# Changing a minibinder against an HNH endonuclease motif protein

The surface this 73-residue minibinder covers on a bacterial HNH endonuclease motif protein includes a partly hydrophobic helix face, a strand and nearby loops. Every structure and effect here is computed, and no binding has been measured.

Target: MNFPLASSWFIQKQYISLLRKQFNSSSRKNFLKNLSDSAKKVSTLKKYGFSDLEIAEIQNGKLPNQSWQVHHIKPLDDGGTNAFENLTLIRTNPYHAALTNAQNTMTKGMKAGDVKVLDWPMIDIDIYPPLE

Starting binder: QLSIHEQVLRNGGSIARIPYTDYGGSDSDDDDNAAAADDAAAVNKSLIEELRNFPEEYRERADEVIAELEASQ

Backbone model:
Amino acid sequence: MNFPLASSWFIQKQYISLLRKQFNSSSRKNFLKNLSDSAKKVSTLKKYGFSDLEIAEIQNGKLPNQSWQVHHIKPLDDGGTNAFENLTLIRTNPYHAALTNAQNTMTKGMKAGDVKVLDWPMIDIDIYPPLE
Amino acid sequence: QLSIHEQVLRNGGSIARIPYTDYGGSDSDDDDNAAAADDAAAVNKSLIEELRNFPEEYRERADEVIAELEASQ
Repeated sequence: MNFPLASSWFIQKQYISLLRKQFNSSSRKNFLKNLSDSAKKVSTLKKYGFSDLEIAEIQNGKLPNQSWQVHHIKPLDDGGTNAFENLTLIRTNPYHAALTNAQNTMTKGMKAGDVKVLDWPMIDIDIYPPLE
Repeated sequence: QLSIHEQVLRNGGSIARIPYTDYGGSDSDDDDNAAAADDAAAVNKSLIEELRNFPEEYRERADEVIAELEASQ
């Protein structure tokens, strides 16, 4: 079907690069602060087992430890954004690793401009996995 | 025992139409712990300037990002 002209690919690449810079400079930090900016939200983080020091890190817009990361639900490369609705704090192992492998498998063999209807894992909660 | 895919669907995942960009794969934009911003304010100012000069076809998207960057100060 249609695919962008060479100059359109260059502009799209630049735009995605700017989104990555935005994520690294502000969006990730602001998302983490938003996860921890009320007593109710802090109570939820305590239920996840985060220590007071780890919660203080999240309140400063930093990751609590090496076992968690911020994940784009819809990848920036595939039209995702840095809006909080497209971000989730996810436990790295096994969930993020397994999710990434599934996503890569689903998109294997796709070319630029392809559109595919997928059972994409669309997380709709702020912290994954949810509390049991 | 449920797979991760099944667990996500039960917790609010959905079927989506995913446009694909052959750009570096679907996992290249996730958080890494190596990205320490030395001066976030300077980076954000530079991003706003670049976005203001983006082509017309990106104006709506660029203006939304500019608004987000200005609000994060």

All changes are in the binder. Each mutant is compared with the parent sequence, the best design up to that point.

## Mutant 1

What follows from changing asparagine 11 to glycine, glycine 24 to asparagine and leucine 69 to serine?

Predicted affinity falls sharply. Previously, Asn11 in helix 1 grazes target Tyr128 and Pro130, loop residue Gly24 makes no steady contact, and Leu69 in helix 4 rests on target Gln22. The mutant has no reliable pose, so the cause is unclear.

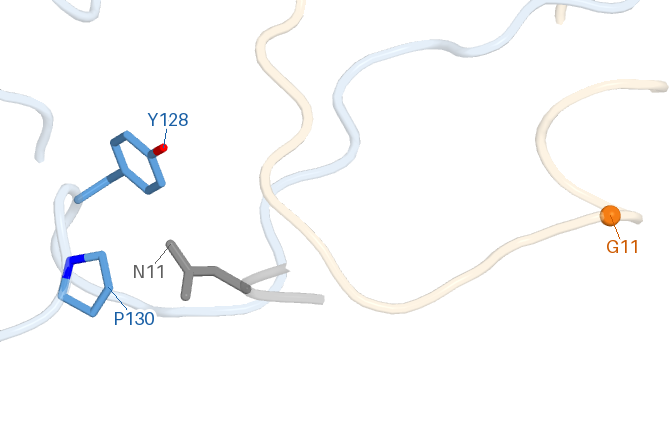
Asparagine 11 to glycine, overlaid on the earlier pose near target Tyr128 and Pro130, with old side chains gray, new ones orange and the target blue. The close-ups each come from a single predicted structure, whose polar contacts are dashed; the text goes by what most predictions agree on, which may be fewer bonds.

## Mutant 2

How do proline 19 to lysine, aspartate 22 to tyrosine and leucine 47 to phenylalanine fare?

This is a far poorer predicted binder, and it cannot be placed confidently. The strand residues Pro19 and Asp22 only brush the target, while Leu47 in helix 3 lies against target Leu18, Lys21 and Gln22. Larger replacements may crowd these sites.

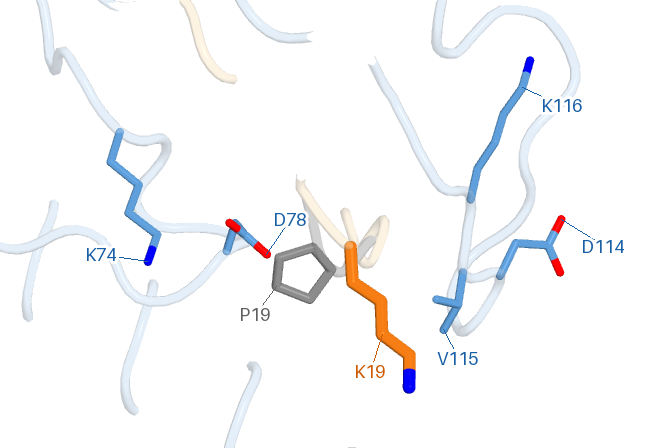
Proline 19 to lysine near target Asp78, Val115 and Lys116.

## Mutant 3

What about alanine 16 to aspartate with aspartate 22 to asparagine?

Computed binding is about unchanged. In a shifted pose, these strand residues gain backbone hydrogen bonds, Asp16 with target Trp120 and Asn22 with target Gly113 and Asp114. The added contacts bring no evident benefit, and the parent sequence stays.

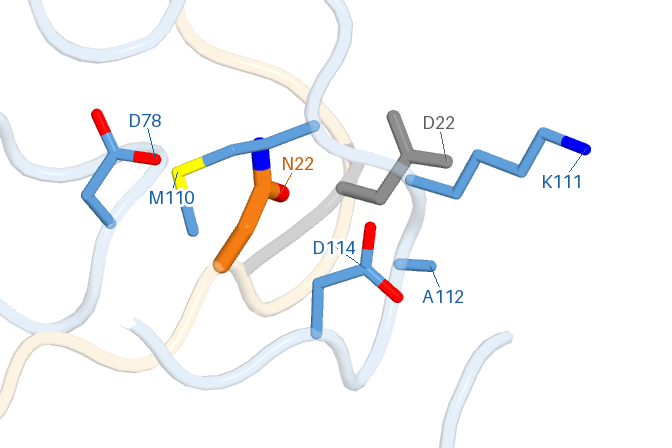
Aspartate 22 to asparagine near target Met110, Lys111 and Asp114, with the old binder overlaid on the new pose.

## Mutant 4

Where do glycine 12 to lysine, serine 14 to tryptophan and aspartate 27 to asparagine lead?

The mutant underperforms in silico. The pose shifts, and Trp14 on the strand meets target Val115 and Val117, whereas serine grazed target Trp120 and Met122. Loop residue 12 remains peripheral, and position 27 in helix 2 loosens from target Thr100. The bulky tryptophan may push the strand out of register.

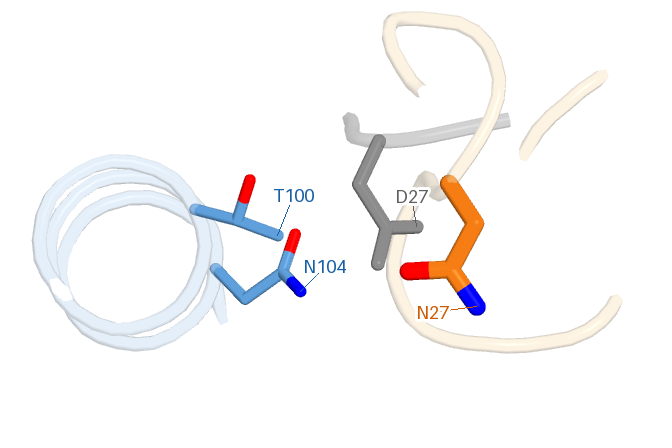
Aspartate 27 to asparagine near target Thr100 and Asn104.

## Mutant 5

What happens with proline 19 to glutamate and serine 28 to alanine?

Predicted affinity rises, and this becomes the parent sequence. Glu19, like proline, only skims the target, and position 28 in helix 2 loses a faint contact with target Arg20. However, the pose shifts, and binder Asn11 now hydrogen-bonds to target Tyr128. Replacing proline may make the strand more regular, though neither change is tested alone.

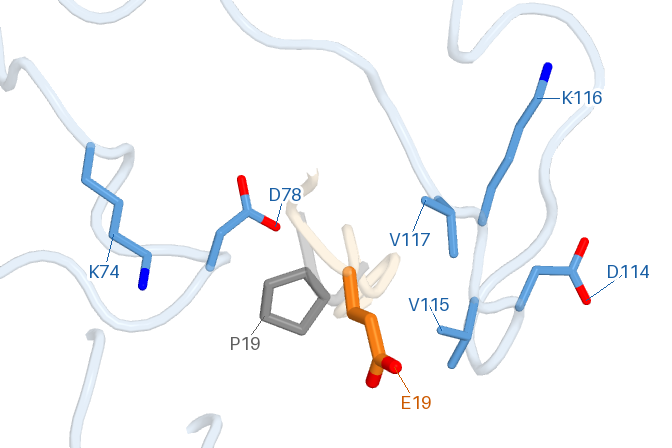
Proline 19 to glutamate near target Asp78, Val115, Lys116 and Val117.

## Mutant 6

Do histidine 5 to tyrosine, serine 14 to histidine and asparagine 33 to aspartate matter?

The prediction hardly moves, so none is kept. Tyr5 in helix 1 retains a hydrogen bond to the target's Asp119 backbone and packs against its Met106 and Pro121. His14 adds a bond to target Asp124, while loop residue 33 stays uninvolved. Losing the bond from binder Asn11 to target Tyr128 may offset these gains.

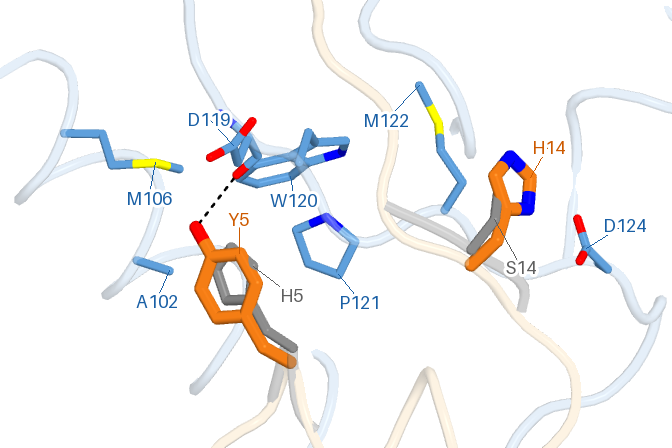
Histidine 5 to tyrosine and serine 14 to histidine near target Met106, Asp119, Met122 and Asp124.

## Mutant 7

How does aspartate 22 to asparagine do alongside aspartate 29 to alanine?

Computed binding goes down. Asn22 adds hydrogen bonds to the backbone of target Met110 and Lys111, but position 22 loses its backbone bond to target Trp9, as does binder Tyr23 to target Lys13. Position 29 in helix 2 has no steady contact either way, so any effect there is probably indirect.

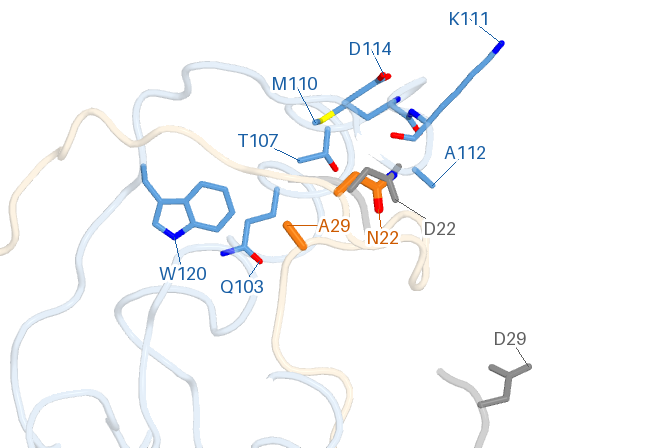
Aspartate 22 to asparagine and aspartate 29 to alanine, with target Gln103, Met110, Lys111 and Asp114.

## Mutant 8

What comes of asparagine 33 to aspartate plus alanine 35 to proline?

The mutant is roughly level in silico and is set aside. Both loop positions start without steady contacts, and only Asp33 comes to brush target Asn24, which fits the lack of effect.

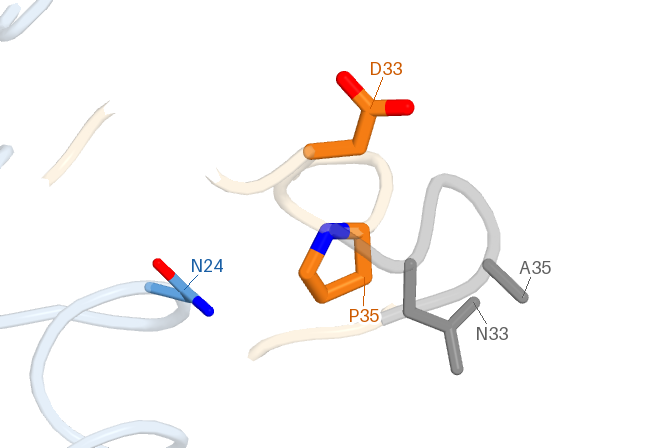
Asparagine 33 to aspartate and alanine 35 to proline near target Asn24, with the old binder overlaid on the new pose.

## Mutant 9

And aspartate 27 to serine, alanine 34 to glutamine and alanine 35 to proline?

This mutant comes out ahead in the prediction and becomes the parent sequence. None of these positions previously holds the target. Now Ser27 hydrogen-bonds to target Gln103, and the Gln34 backbone to target Arg28, while Pro35 stays free. Binder Asp30 gains a salt bridge with target Arg20 and contact with target His72. Together, the changes seem to seat helix 2 against this polar patch.

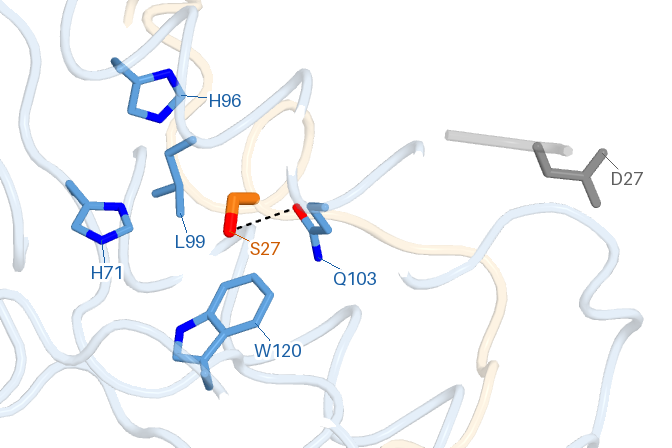
Aspartate 27 to serine near target His96, Leu99 and Gln103, with the old binder overlaid on the new pose.

## Mutant 10

What is the effect of aspartate 31 to histidine with leucine 69 to serine?

The result is a poorer predicted binder. Asp31 in helix 2 hydrogen-bonds to target His71, His72 and His96, whereas His31 makes no steady contact, and binder Asp30 loses its salt bridge. Ser69 trades packing for a hydrogen bond with target Gln22. The histidine cluster probably prefers a compact carboxylate, although Ser69 may contribute.

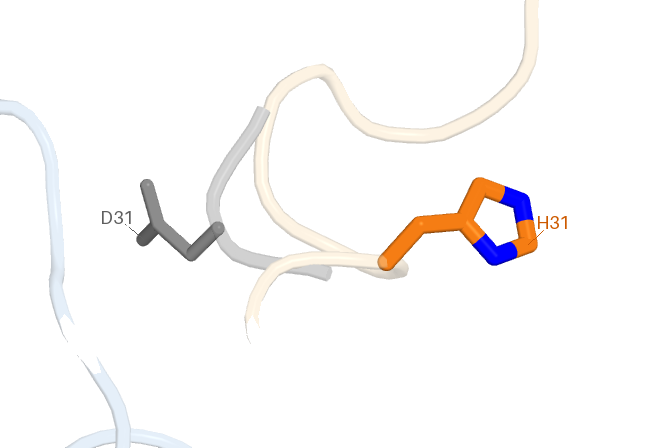
Aspartate 31 to histidine, with the old binder overlaid on the new pose and no target residue close enough to draw.

## Mutant 11

How do serine 14 to leucine and aspartate 30 to tyrosine compare?

Computed binding goes down steeply. Leu14 keeps its backbone pairing with target Met122, but Tyr30 loses aspartate's salt bridge to target Arg20 and its bonds to target His72 and Leu76. Binder Ile18 also sheds contacts. A bulky, neutral ring at position 30 is the likelier cause.

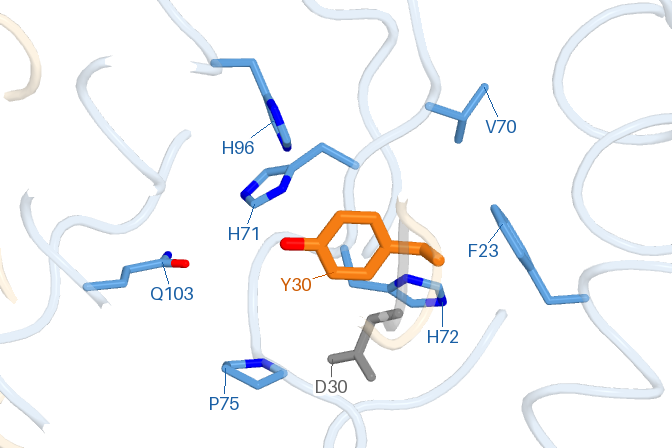
Aspartate 30 to tyrosine near target His71, His72, Pro75 and His96.

## Mutant 12

What if the strand takes isoleucine 18 to leucine, glutamate 19 to proline and aspartate 22 to phenylalanine?

It comes out behind in the prediction. Leu18 keeps its backbone pairing but loses isoleucine's packing against target Pro75, Asp78, Leu118 and Trp120. Phe22 removes a like-charge approach to target Asp77, yet loses the bond to target Trp9. Pro19 remains peripheral but may distort the strand.

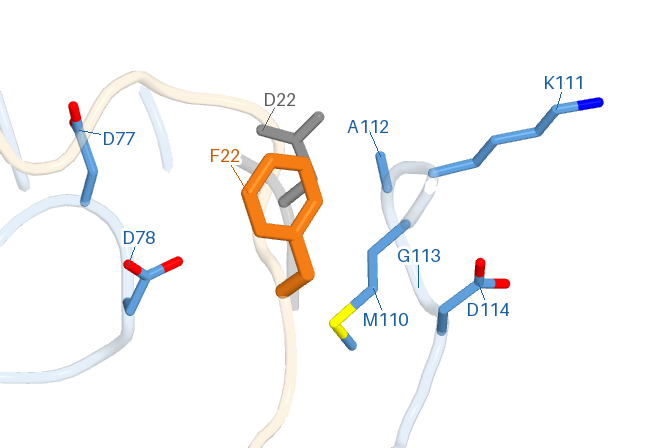
Aspartate 22 to phenylalanine near target Asp77, Met110 and Lys111.

## Mutant 13

What do glutamine 34 to aspartate, leucine 47 to isoleucine and arginine 61 to proline do?

Predicted affinity falls. Position 34 swaps its bond to target Arg28 for one to target Asn24, and binder Ser27 releases target Gln103. Ile47 packs much as leucine does, adding target Leu18. Pro61 loosens arginine's contact with target Tyr15 and may disrupt helix 4.

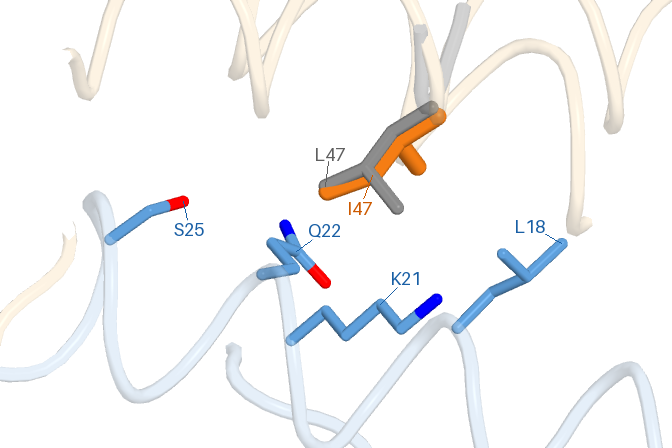
Leucine 47 to isoleucine against target Leu18, Lys21, Gln22 and Ser25.

## Mutant 14

How does serine 14 to histidine combine with isoleucine 18 to leucine?

Predicted affinity stays about the same, and the parent sequence is retained. His14 again bonds to target Asp124. This time Leu18 keeps packing against target Asp78 and Trp120, suggesting that leucine alone does not explain mutant 12.

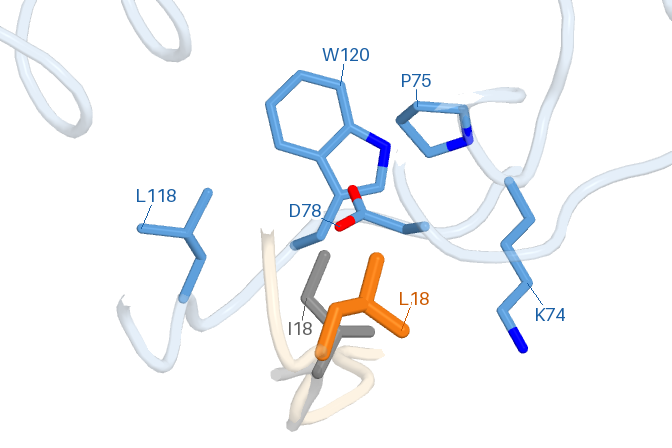
Isoleucine 18 to leucine among target Lys74, Pro75, Asp78, Leu118 and Trp120.

## Mutant 15

What results from alanine 16 to glutamate, aspartate 22 to asparagine and tyrosine 23 to lysine?

The mutant underperforms in silico. Glu16 preserves alanine's contacts, while Asn22 again lacks the bond to target Trp9. Loop residue Tyr23 nestles among target Trp9, Gln12, Lys13, Ile16 and Asp77, a site that lysine only grazes. Losing the ring probably matters, though Asn22 also features in mutant 7.

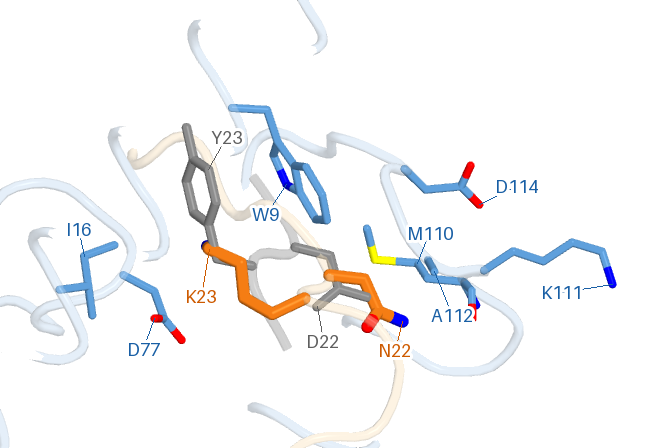
Aspartate 22 to asparagine and tyrosine 23 to lysine near target Trp9, Ile16, Asp77 and Met110.

## Mutant 16

What about isoleucine 18 to valine with aspartate 22 to proline?

Computed binding goes down by a wide margin. The smaller Val18 no longer packs against target Pro75 or Leu118. Pro22 loses the backbone pairing with target Gly113 and Asp114, plausibly because proline lacks an amide hydrogen and restricts the backbone.

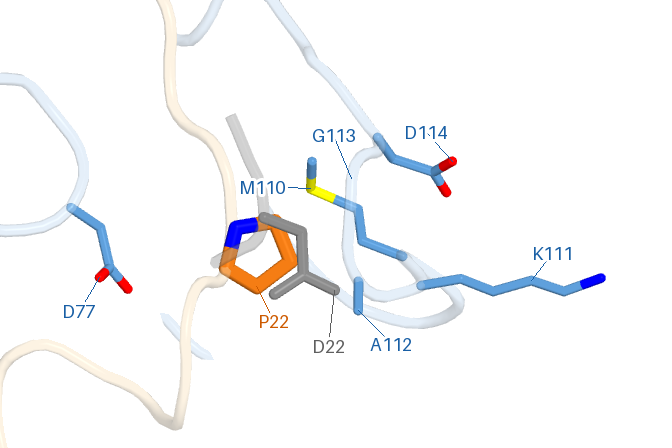
Aspartate 22 to proline near target Met110, Gly113 and Asp114.

## What the target wants

The best design is mutant 9, which carries Glu19, Ser27, Ala28, Gln34 and Pro35. It is a far better predicted binder than the start, with a confidently modelled interface.

Final binder: QLSIHEQVLRNGGSIARIEYTDYGGSSADDDDNQPAADDAAAVNKSLIEELRNFPEEYRERADEVIAELEASQ

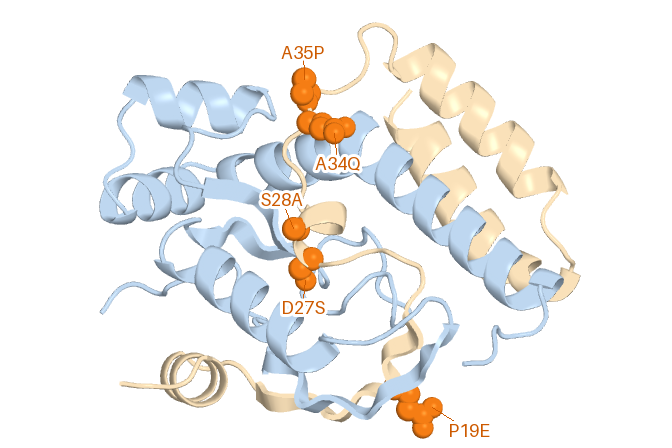
The final complex, with the target pale blue, the binder pale orange and changed side chains as orange spheres.

The predictions favor a binder strand that pairs with target Gly113 through Met122, with isoleucine or leucine at 18, glutamate at 19, aspartate at 22 and the Tyr23 ring just beyond. In helix 2 they favor small polar side chains: Ser27 for target Gln103, Asp30 for target Arg20 and Asp31 for the target's histidine cluster. Binder Leu47, Leu51, Phe54 and Tyr58 cover the target's helix face, though of these only Leu47 is varied.

Since the changes come in groups, individual preferences remain inferences. The predictions argue against rings at 30 or 31, lysine at 23, serine at 69, and proline within the strand or helix 4.